# A helical minibinder against a bacterial cupin domain

The starting design was a 75-residue minibinder of four helices and a short C-terminal tail, set against a bacterial cupin type-2 domain-containing protein.

Target sequence: MPHPNKIDFSAIEWISPMPGVRFKRHVVGNKQLRLVEYSREFAEPDWCVKGHTGYVIDGELEIDFDGTPVLYNTGDAINIPAGEENRHKAKILSEKATVFLSEDV

Starting binder sequence: SLKLFAKNLLKTIERLAAKDNEGAKIARRFLKLFQAYINDKDFIEFVRGQFEKNRPTTDDEIVKVIDEIRGRIQL

A model of the two together, with the target as the first chain:
Amino acid sequence: MPHPNKIDFSAIEWISPMPGVRFKRHVVGNKQLRLVEYSREFAEPDWCVKGHTGYVIDGELEIDFDGTPVLYNTGDAINIPAGEENRHKAKILSEKATVFLSEDV
Amino acid sequence: SLKLFAKNLLKTIERLAAKDNEGAKIARRFLKLFQAYINDKDFIEFVRGQFEKNRPTTDDEIVKVIDEIRGRIQL
Repeated sequence: MPHPNKIDFSAIEWISPMPGVRFKRHVVGNKQLRLVEYSREFAEPDWCVKGHTGYVIDGELEIDFDGTPVLYNTGDAINIPAGEENRHKAKILSEKATVFLSEDV
Repeated sequence: SLKLFAKNLLKTIERLAAKDNEGAKIARRFLKLFQAYINDKDFIEFVRGQFEKNRPTTDDEIVKVIDEIRGRIQL
């Protein structure tokens, strides 16, 4: 049994809820930890107002902050506070992008 | 059936989205996602699975489930 402070994502199955996204998810306390793979096929139909702390493991994505596009590449951190004033939409620029995310639930 | 589930849930989401409260904001955002993928079998099966697991019985509980579905998918 792995140590409780280690998440072995290799032991968690991918969930593919729709084309262009698959994820692994682990809930700890009031946080969810996600390993997410997006492809260019993925489209967000409306703004997200949730907060995200994370890291781009591989790939290139653009996050539009209410009309201001910001480019993220492999090695960049994501730190988006929750709220309407930080509403955003992601667009995947590489064929695929893999991100790690820690989010309040 | 899966189609019947989707049809009934759409009506529920539309009802929630028409309200004037914080839950309605969540419902309106989910409505756009749900409408975009209403014909995608994998998506509707995923959504149904969350409802079967959580079995929400109140409007607030339904809003919580749909908000969690969004949070598993979106960035």

Helix 2 of the binder lay along the target loop running from Pro45 to Val49, while helix 3 met the target around Pro17 and Met18. Helix 4 and the tail reached the target's strands, with the binder's terminal Leu75 among their side chains.

All structures and effects described here were computed, with each predicted complex judged at its interface, and none was measured. Each new design was made from, and compared with, the best one so far, called the working design.

## Helix 1 and the strand-facing positions

The first design carried Glu14Lys, on helix 1, where the glutamate had no stable contact with the target. The replacement was predicted to leave binding essentially unchanged and was not kept. The lysine found no partner either, so the charge reversal probably lay too far from the target to matter.

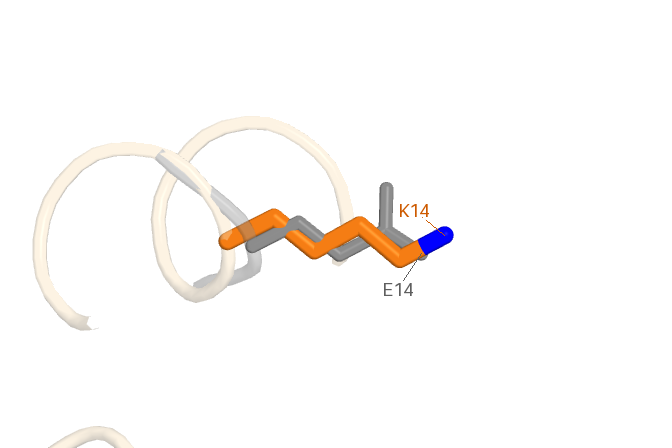
Glu14Lys, with no target residue near enough to draw; close-ups show the old side chain in gray, the new in orange and target residues in blue. Here and below, any dashes link polar atoms that lie close in one sampled model; the description keeps to bonds found in a majority of the models.

Leu33Glu/Arg72Glu/Ile73Val altered helices 2 and 4. Leu33 had rested on the target's Pro45, Arg72 on its Phe23 and like-charged Arg25, and Ile73 on its Pro17, Met18 and Phe42. The combination was predicted to weaken binding greatly. Glu72 formed a salt bridge with target Arg25, but Val73 no longer reached Phe42, and the binder's backbone lost hydrogen bonds to target Tyr38 and Gln32. Poorer packing, or the charge that Glu33 placed against the proline, may have outweighed the new ion pair.

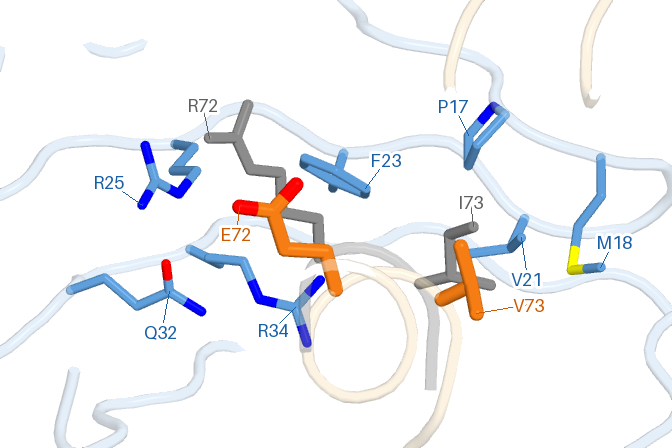
Arg72Glu and Ile73Val, shown with target Pro17, Met18, Phe23, Arg25 and Phe42.

Phe43Val/Arg72Ser/Ile73Val shortened the same helix 4 side chains along with Phe43 of helix 3, which packed on target Met18 and shared a backbone hydrogen bond with Pro17. Binding was again predicted to be far weaker, and the binder could not be placed with confidence. Together the smaller residues probably removed too much nonpolar surface.

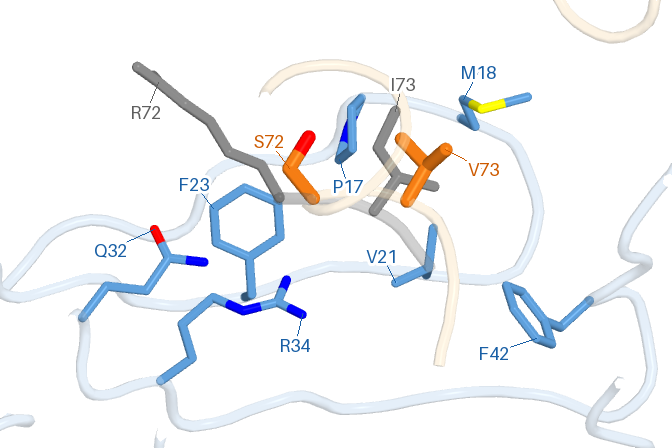
Ile73Val and Arg72Ser near target Pro17, Met18, Phe23, Arg34 and Phe42.

## Helix 3 and the tail

Phe46Tyr added a hydroxyl to a helix 3 ring that lay against the target's Ile15, Pro17 and Phe23. It was predicted to strengthen binding, and this became the working design. The tyrosine kept Ile15 and Pro17 but lost Phe23. Elsewhere the salt bridge from binder Lys32 to target Asp46 dropped away, and binder Arg70 approached the like-charged target Lys50. These contacts do not explain the gain.

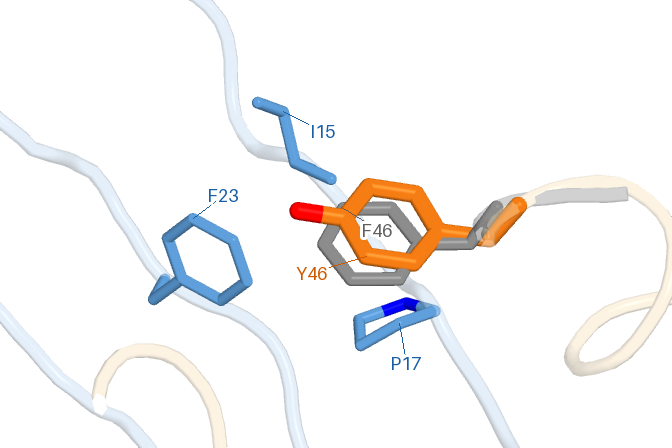
Phe46Tyr beside target Ile15, Pro17 and Phe23.

Leu33Met/Tyr46Phe/Leu75Ala restored that phenylalanine, changed the leucine on target Pro45, and trimmed Leu75, which had nestled among target Tyr38, His52, Ala90 and Leu101. The prediction was for much weaker binding, with no reliable placement of the binder. Phe46 had been tolerated at the start, so suspicion falls on the other replacements, especially an alanine too small to fill the leucine's pocket.

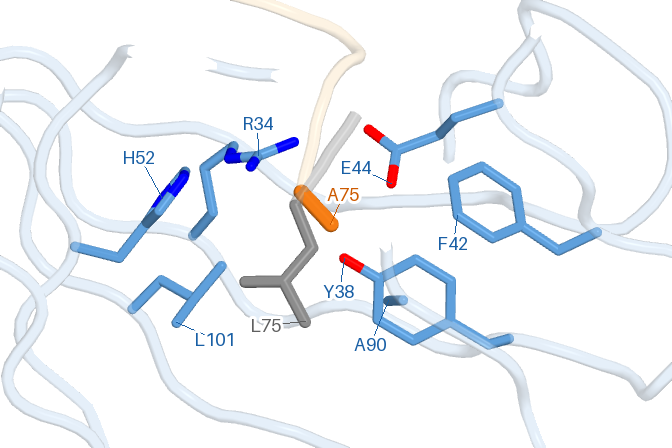
Leu75Ala with target Tyr38, His52, Ala90 and Leu101 around it.

## Helix 4 and the terminal pocket

Arg70Leu replaced the helix 4 arginine that sat near the target's Lys50. This design was predicted to strengthen binding and was carried forward. Leu70 only grazed the lysine, so relief of charge repulsion is a more likely cause than any packing of its own. Binder Glu68 also gained a salt bridge with target Arg25, while binder Leu33 and Tyr37 settled onto target Met18 and Pro19, respectively.

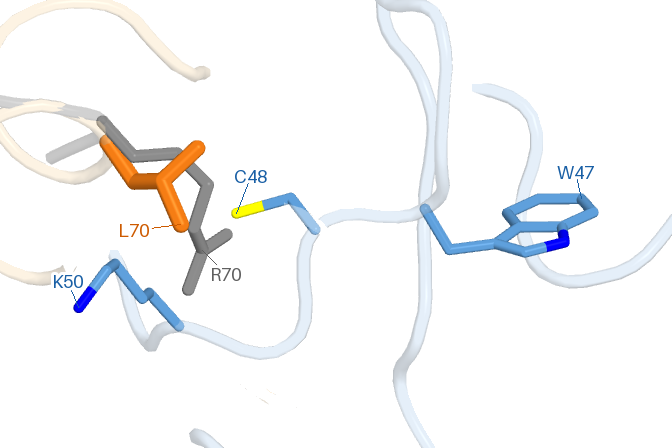
Arg70Leu next to target Trp47, Cys48 and Lys50.

Leu75Arg changed only the terminal residue, then packed against target Tyr38, Ala90 and Leu101 with its backbone hydrogen-bonded to Glu44. It was predicted to weaken binding severely, and no dependable binding position emerged. A long, charged side chain presumably could not be accommodated in this largely nonpolar pocket.

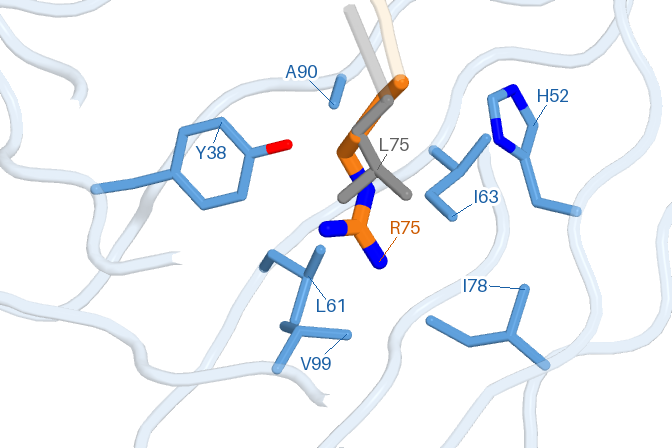
Leu75Arg amid target Tyr38, His52, Leu61, Ile78 and Ala90.

Arg72Met removed the positive charge from the side chain lying across target Phe23 and Arg25. Predicted binding stayed about the same, and the working design kept its arginine. Methionine preserved both packing contacts and the backbone hydrogen bond to target Arg34. This suggests that the length of the side chain mattered more here than its charge.

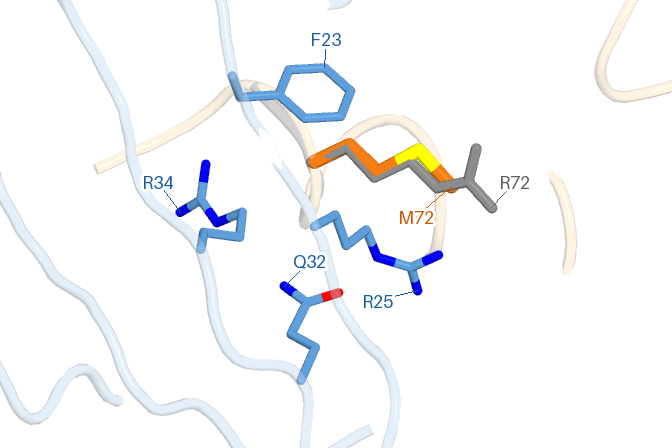
Arg72Met against target Phe23, Arg25, Gln32 and Arg34.

## The charged rim and its neighbors

Lys32Arg/Asp67His/Leu70Asp rearranged the charges facing a target loop. Lys32 had formed a salt bridge with target Asp46, Asp67 had formed one with target Lys50, and Leu70 had brushed that same lysine. The set was predicted to weaken binding sharply. Asp70 took over the pairing with Lys50, to which His67 made a hydrogen bond, but Arg32 only packed on target Pro45 and Asp46. Binder Arg29 also lost its salt bridge to target Glu84. The new ion pair apparently could not make up for those disrupted.

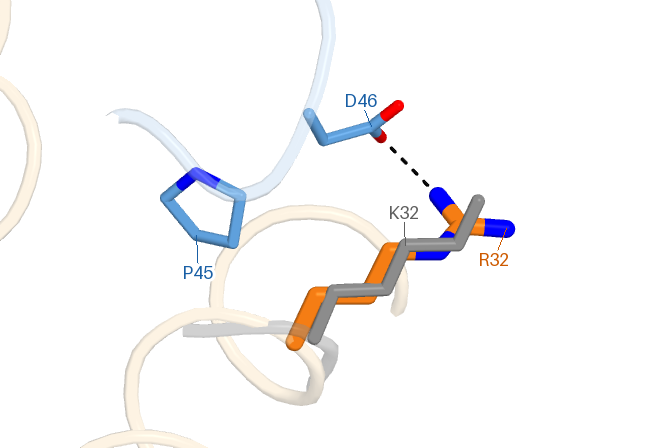
Lys32Arg beside target Pro45 and Asp46.

Leu33Gln/Glu68Asp/Leu75Gln involved the leucine on target Met18 and Pro45, the glutamate paired with target Arg25, and the leucine in the pocket. A large loss of binding was predicted, and the binder's position became uncertain. Polar amides at nonpolar sites are a plausible cause, although the shorter reach of Asp68 may have contributed.

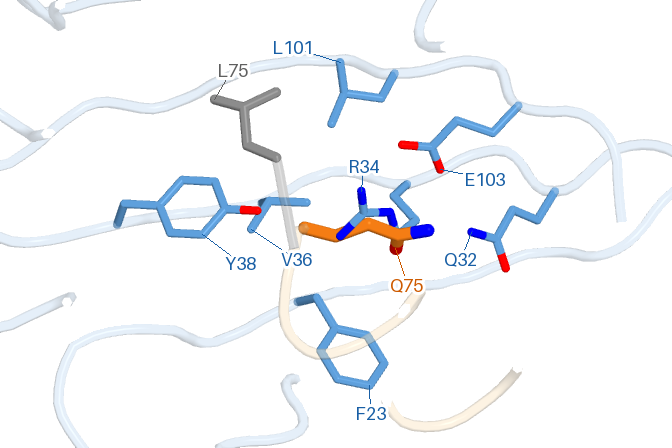
Leu75Gln, laid onto the earlier design's pose, near target Arg34, Val36, Tyr38 and Leu101.

In Lys25Leu/Asp40Ala/Leu75Met, the pocket leucine changed along with Lys25, which grazed target Glu84, and Asp40, a loop residue resting on target Pro19. This design was predicted to weaken binding. Leu25 and Ala40 made no lasting contacts. Met75 stayed in the pocket, keeping target Tyr38 and Ala90 and reaching Leu61 and Val99 in place of Leu101. A flexible nonpolar residue could evidently fit there, but the loss cannot be assigned to any one replacement.

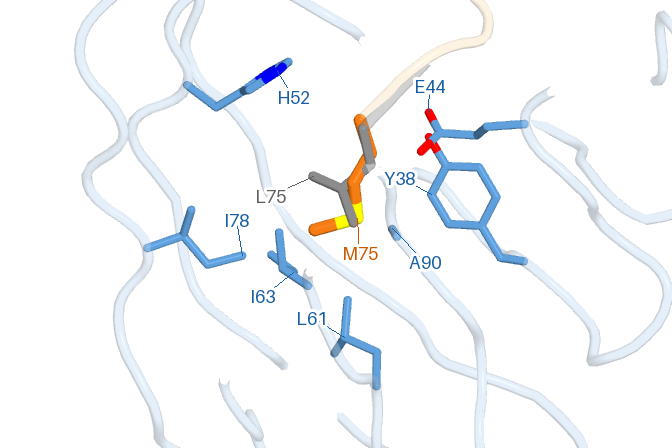
Leu75Met among target Tyr38, Leu61, Ile78 and Ala90.

## The Phe23 patch and the loop contacts

Leu10Met/Tyr46Phe/Arg72Met combined a helix 1 position that did not touch the target with the tyrosine on target Ile15 and Pro17 and the arginine on target Phe23 and Arg25. It was predicted to strengthen binding and became the working design. Phe46 regained target Phe23, Met72 packed on it too, and Met10 stayed clear of the interface. Arg72Met alone had been neutral, and tyrosine had earlier outperformed phenylalanine. The gain may therefore depend on the pair sharing a nonpolar patch, or on an indirect effect of Met10.

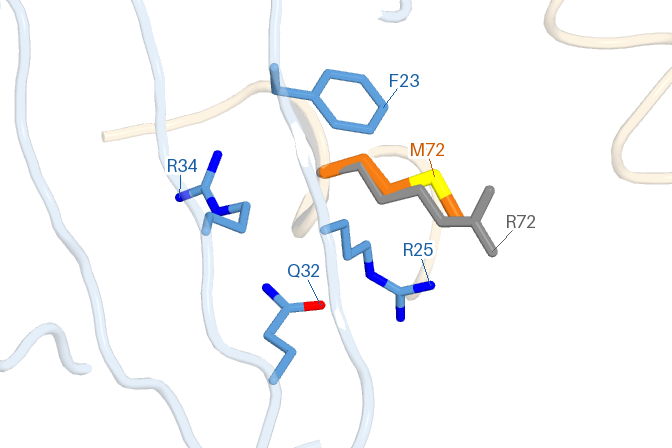
Arg72Met with target Phe23, Arg25, Gln32 and Arg34.

Lys32Trp/Asp42Leu/Asp67Glu replaced the binder's salt-bridge partners for target Asp46 and Lys50, plus a helix 3 aspartate at the edge of target Pro17. Weaker binding was predicted. Trp32 packed on target Pro45 and Asp46 but had no charge to offer, Glu67 lost hold of Lys50, and Leu42 remained peripheral. The backbone bond from binder Phe43 to target Pro17 also vanished. The added nonpolar bulk probably did not repay these polar losses.

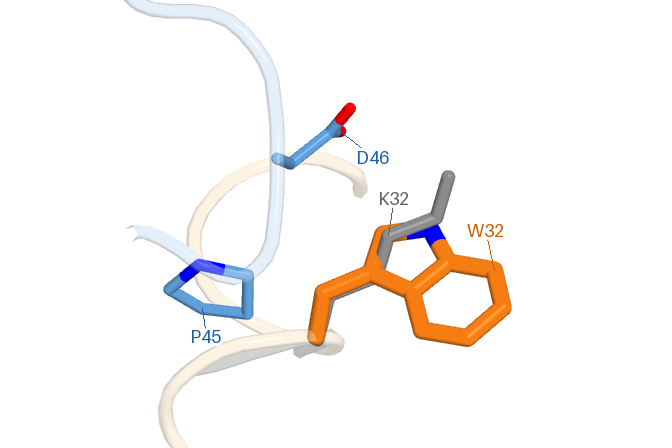
Lys32Trp alongside target Pro45 and Asp46.

## The tail's approach and the helix 3 face

Gln74Leu altered a tail residue that packed on target Cys48 and hydrogen-bonded through its backbone to target Arg34 and Tyr38. The model predicted no appreciable change in binding, and Gln74 was retained. Leucine shifted its packing to target Glu44 and kept the backbone bonds, which suggests that this position contributed mainly through its main chain.

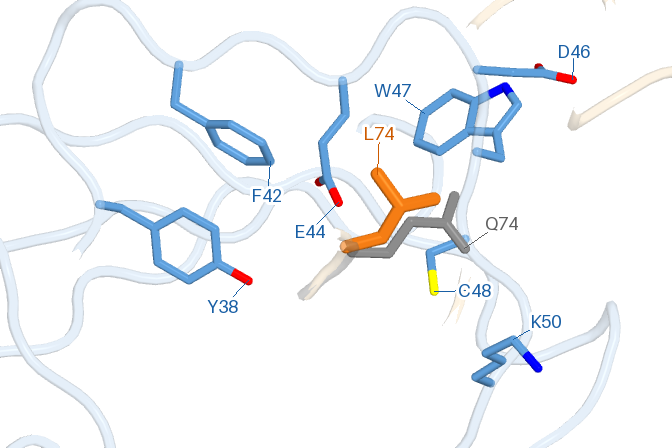
Gln74Leu near target Tyr38, Glu44 and Cys48.

Phe46Ile put a branched aliphatic side chain in place of the ring on target Ile15, Pro17 and Phe23. It was predicted to weaken binding greatly. Isoleucine missed Phe23, but so had tyrosine, so that loss alone is not the explanation. Hydrogen bonds also disappeared farther away, between binder Arg29, Gly71 and Ile73 and target Trp47, Arg34 and Tyr38, respectively. The branched shape may have disturbed how the whole binder was seated.

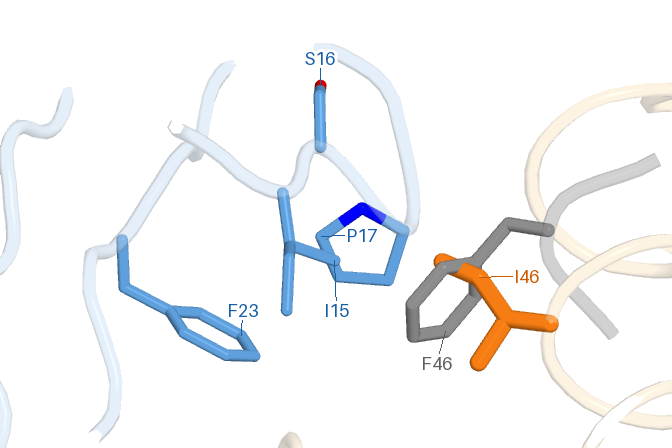
Phe46Ile facing target Ile15, Ser16, Pro17 and Phe23.

Gly71Asp added a side chain where the helix 4 backbone hydrogen-bonded to target Gln32 and Arg34. The replacement was predicted to weaken binding. Asp71 kept those bonds, touched target Val105 and formed a salt bridge with target Lys50. However, binder Ile73 lost target Phe42, and binder Gln74 lost its bond to target Tyr38. Making room for the side chain probably displaced the residues that followed it.

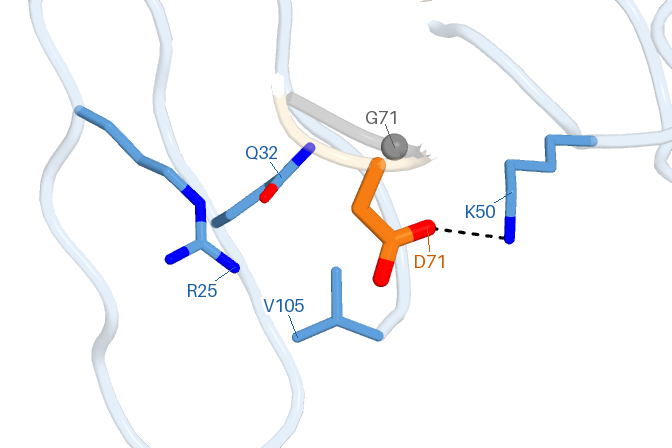
Gly71Asp with target Arg25, Gln32, Lys50 and Val105.

Asp40Ser/Phe46Gly/Gln74Met changed the aspartate that by then only skimmed target Pro19, the ring on target Ile15, Pro17 and Phe23, and the glutamine on target Cys48. This design was predicted to weaken binding and was set aside. Gly46 made no steady contact, and Ser40 remained marginal. Met74 moved onto target Glu44 and Pro45 and lacked the backbone bond to Tyr38. The missing ring is a likely contributor, although the contacts do not show why the loss was milder than with isoleucine alone.

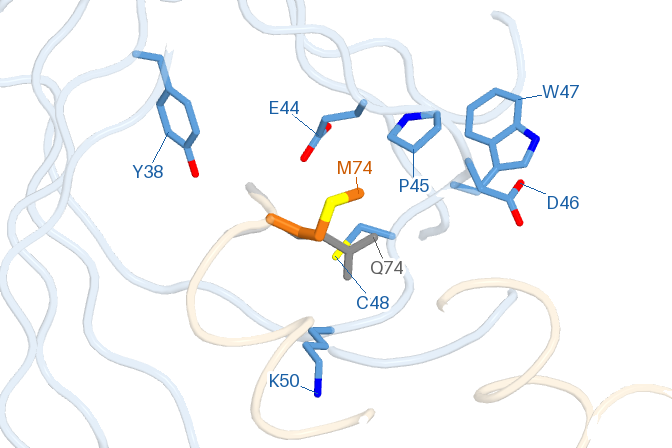
Gln74Met beside target Tyr38, Glu44, Pro45 and Cys48.

## What the target wants from a binder

The best design overall carried Leu10Met/Arg70Leu/Arg72Met, with position 46 back to phenylalanine. Its interface was modelled with confidence, and it was predicted to bind much more strongly than the starting design.

Final binder sequence: SLKLFAKNLMKTIERLAAKDNEGAKIARRFLKLFQAYINDKDFIEFVRGQFEKNRPTTDDEIVKVIDEILGMIQL

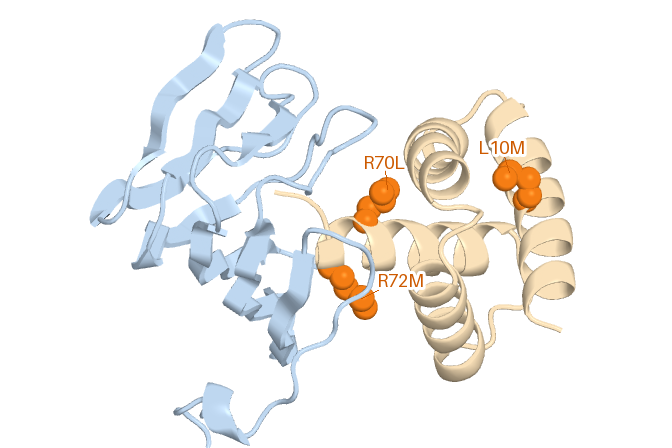
The final complex, with the target in pale blue, the binder in pale orange and the side chains that differ from the start as orange spheres.

The predictions favor a leucine at binder position 75, filling the pocket formed by target Tyr38, Leu61, Ala90 and Leu101. Leading into it, they favor glycine at 71, a long side chain such as methionine at 72, and isoleucine at 73. This stretch and the more tolerant position 74 made backbone hydrogen bonds to target Gln32, Arg34 and Tyr38.

On the target's Ile15, Pro17 and Phe23, the predictions favor an aromatic ring at binder position 46. Binder Leu33, Tyr37 and Phe43 covered the neighboring surface around target Met18, though none was tested alone. At the rim, the best design paired its Arg29, Lys32, Asp67 and Glu68 with target Glu84, Asp46, Lys50 and Arg25, respectively, and had leucine in place of a positive charge at 70.

The changes to avoid, on these predictions, are a charged residue in the terminal pocket and probably a polar or very small one, loss of the ring at 46, and aspartate at 71. Designs that gained a salt bridge while giving up established packing or backbone bonds were consistently predicted to bind more weakly.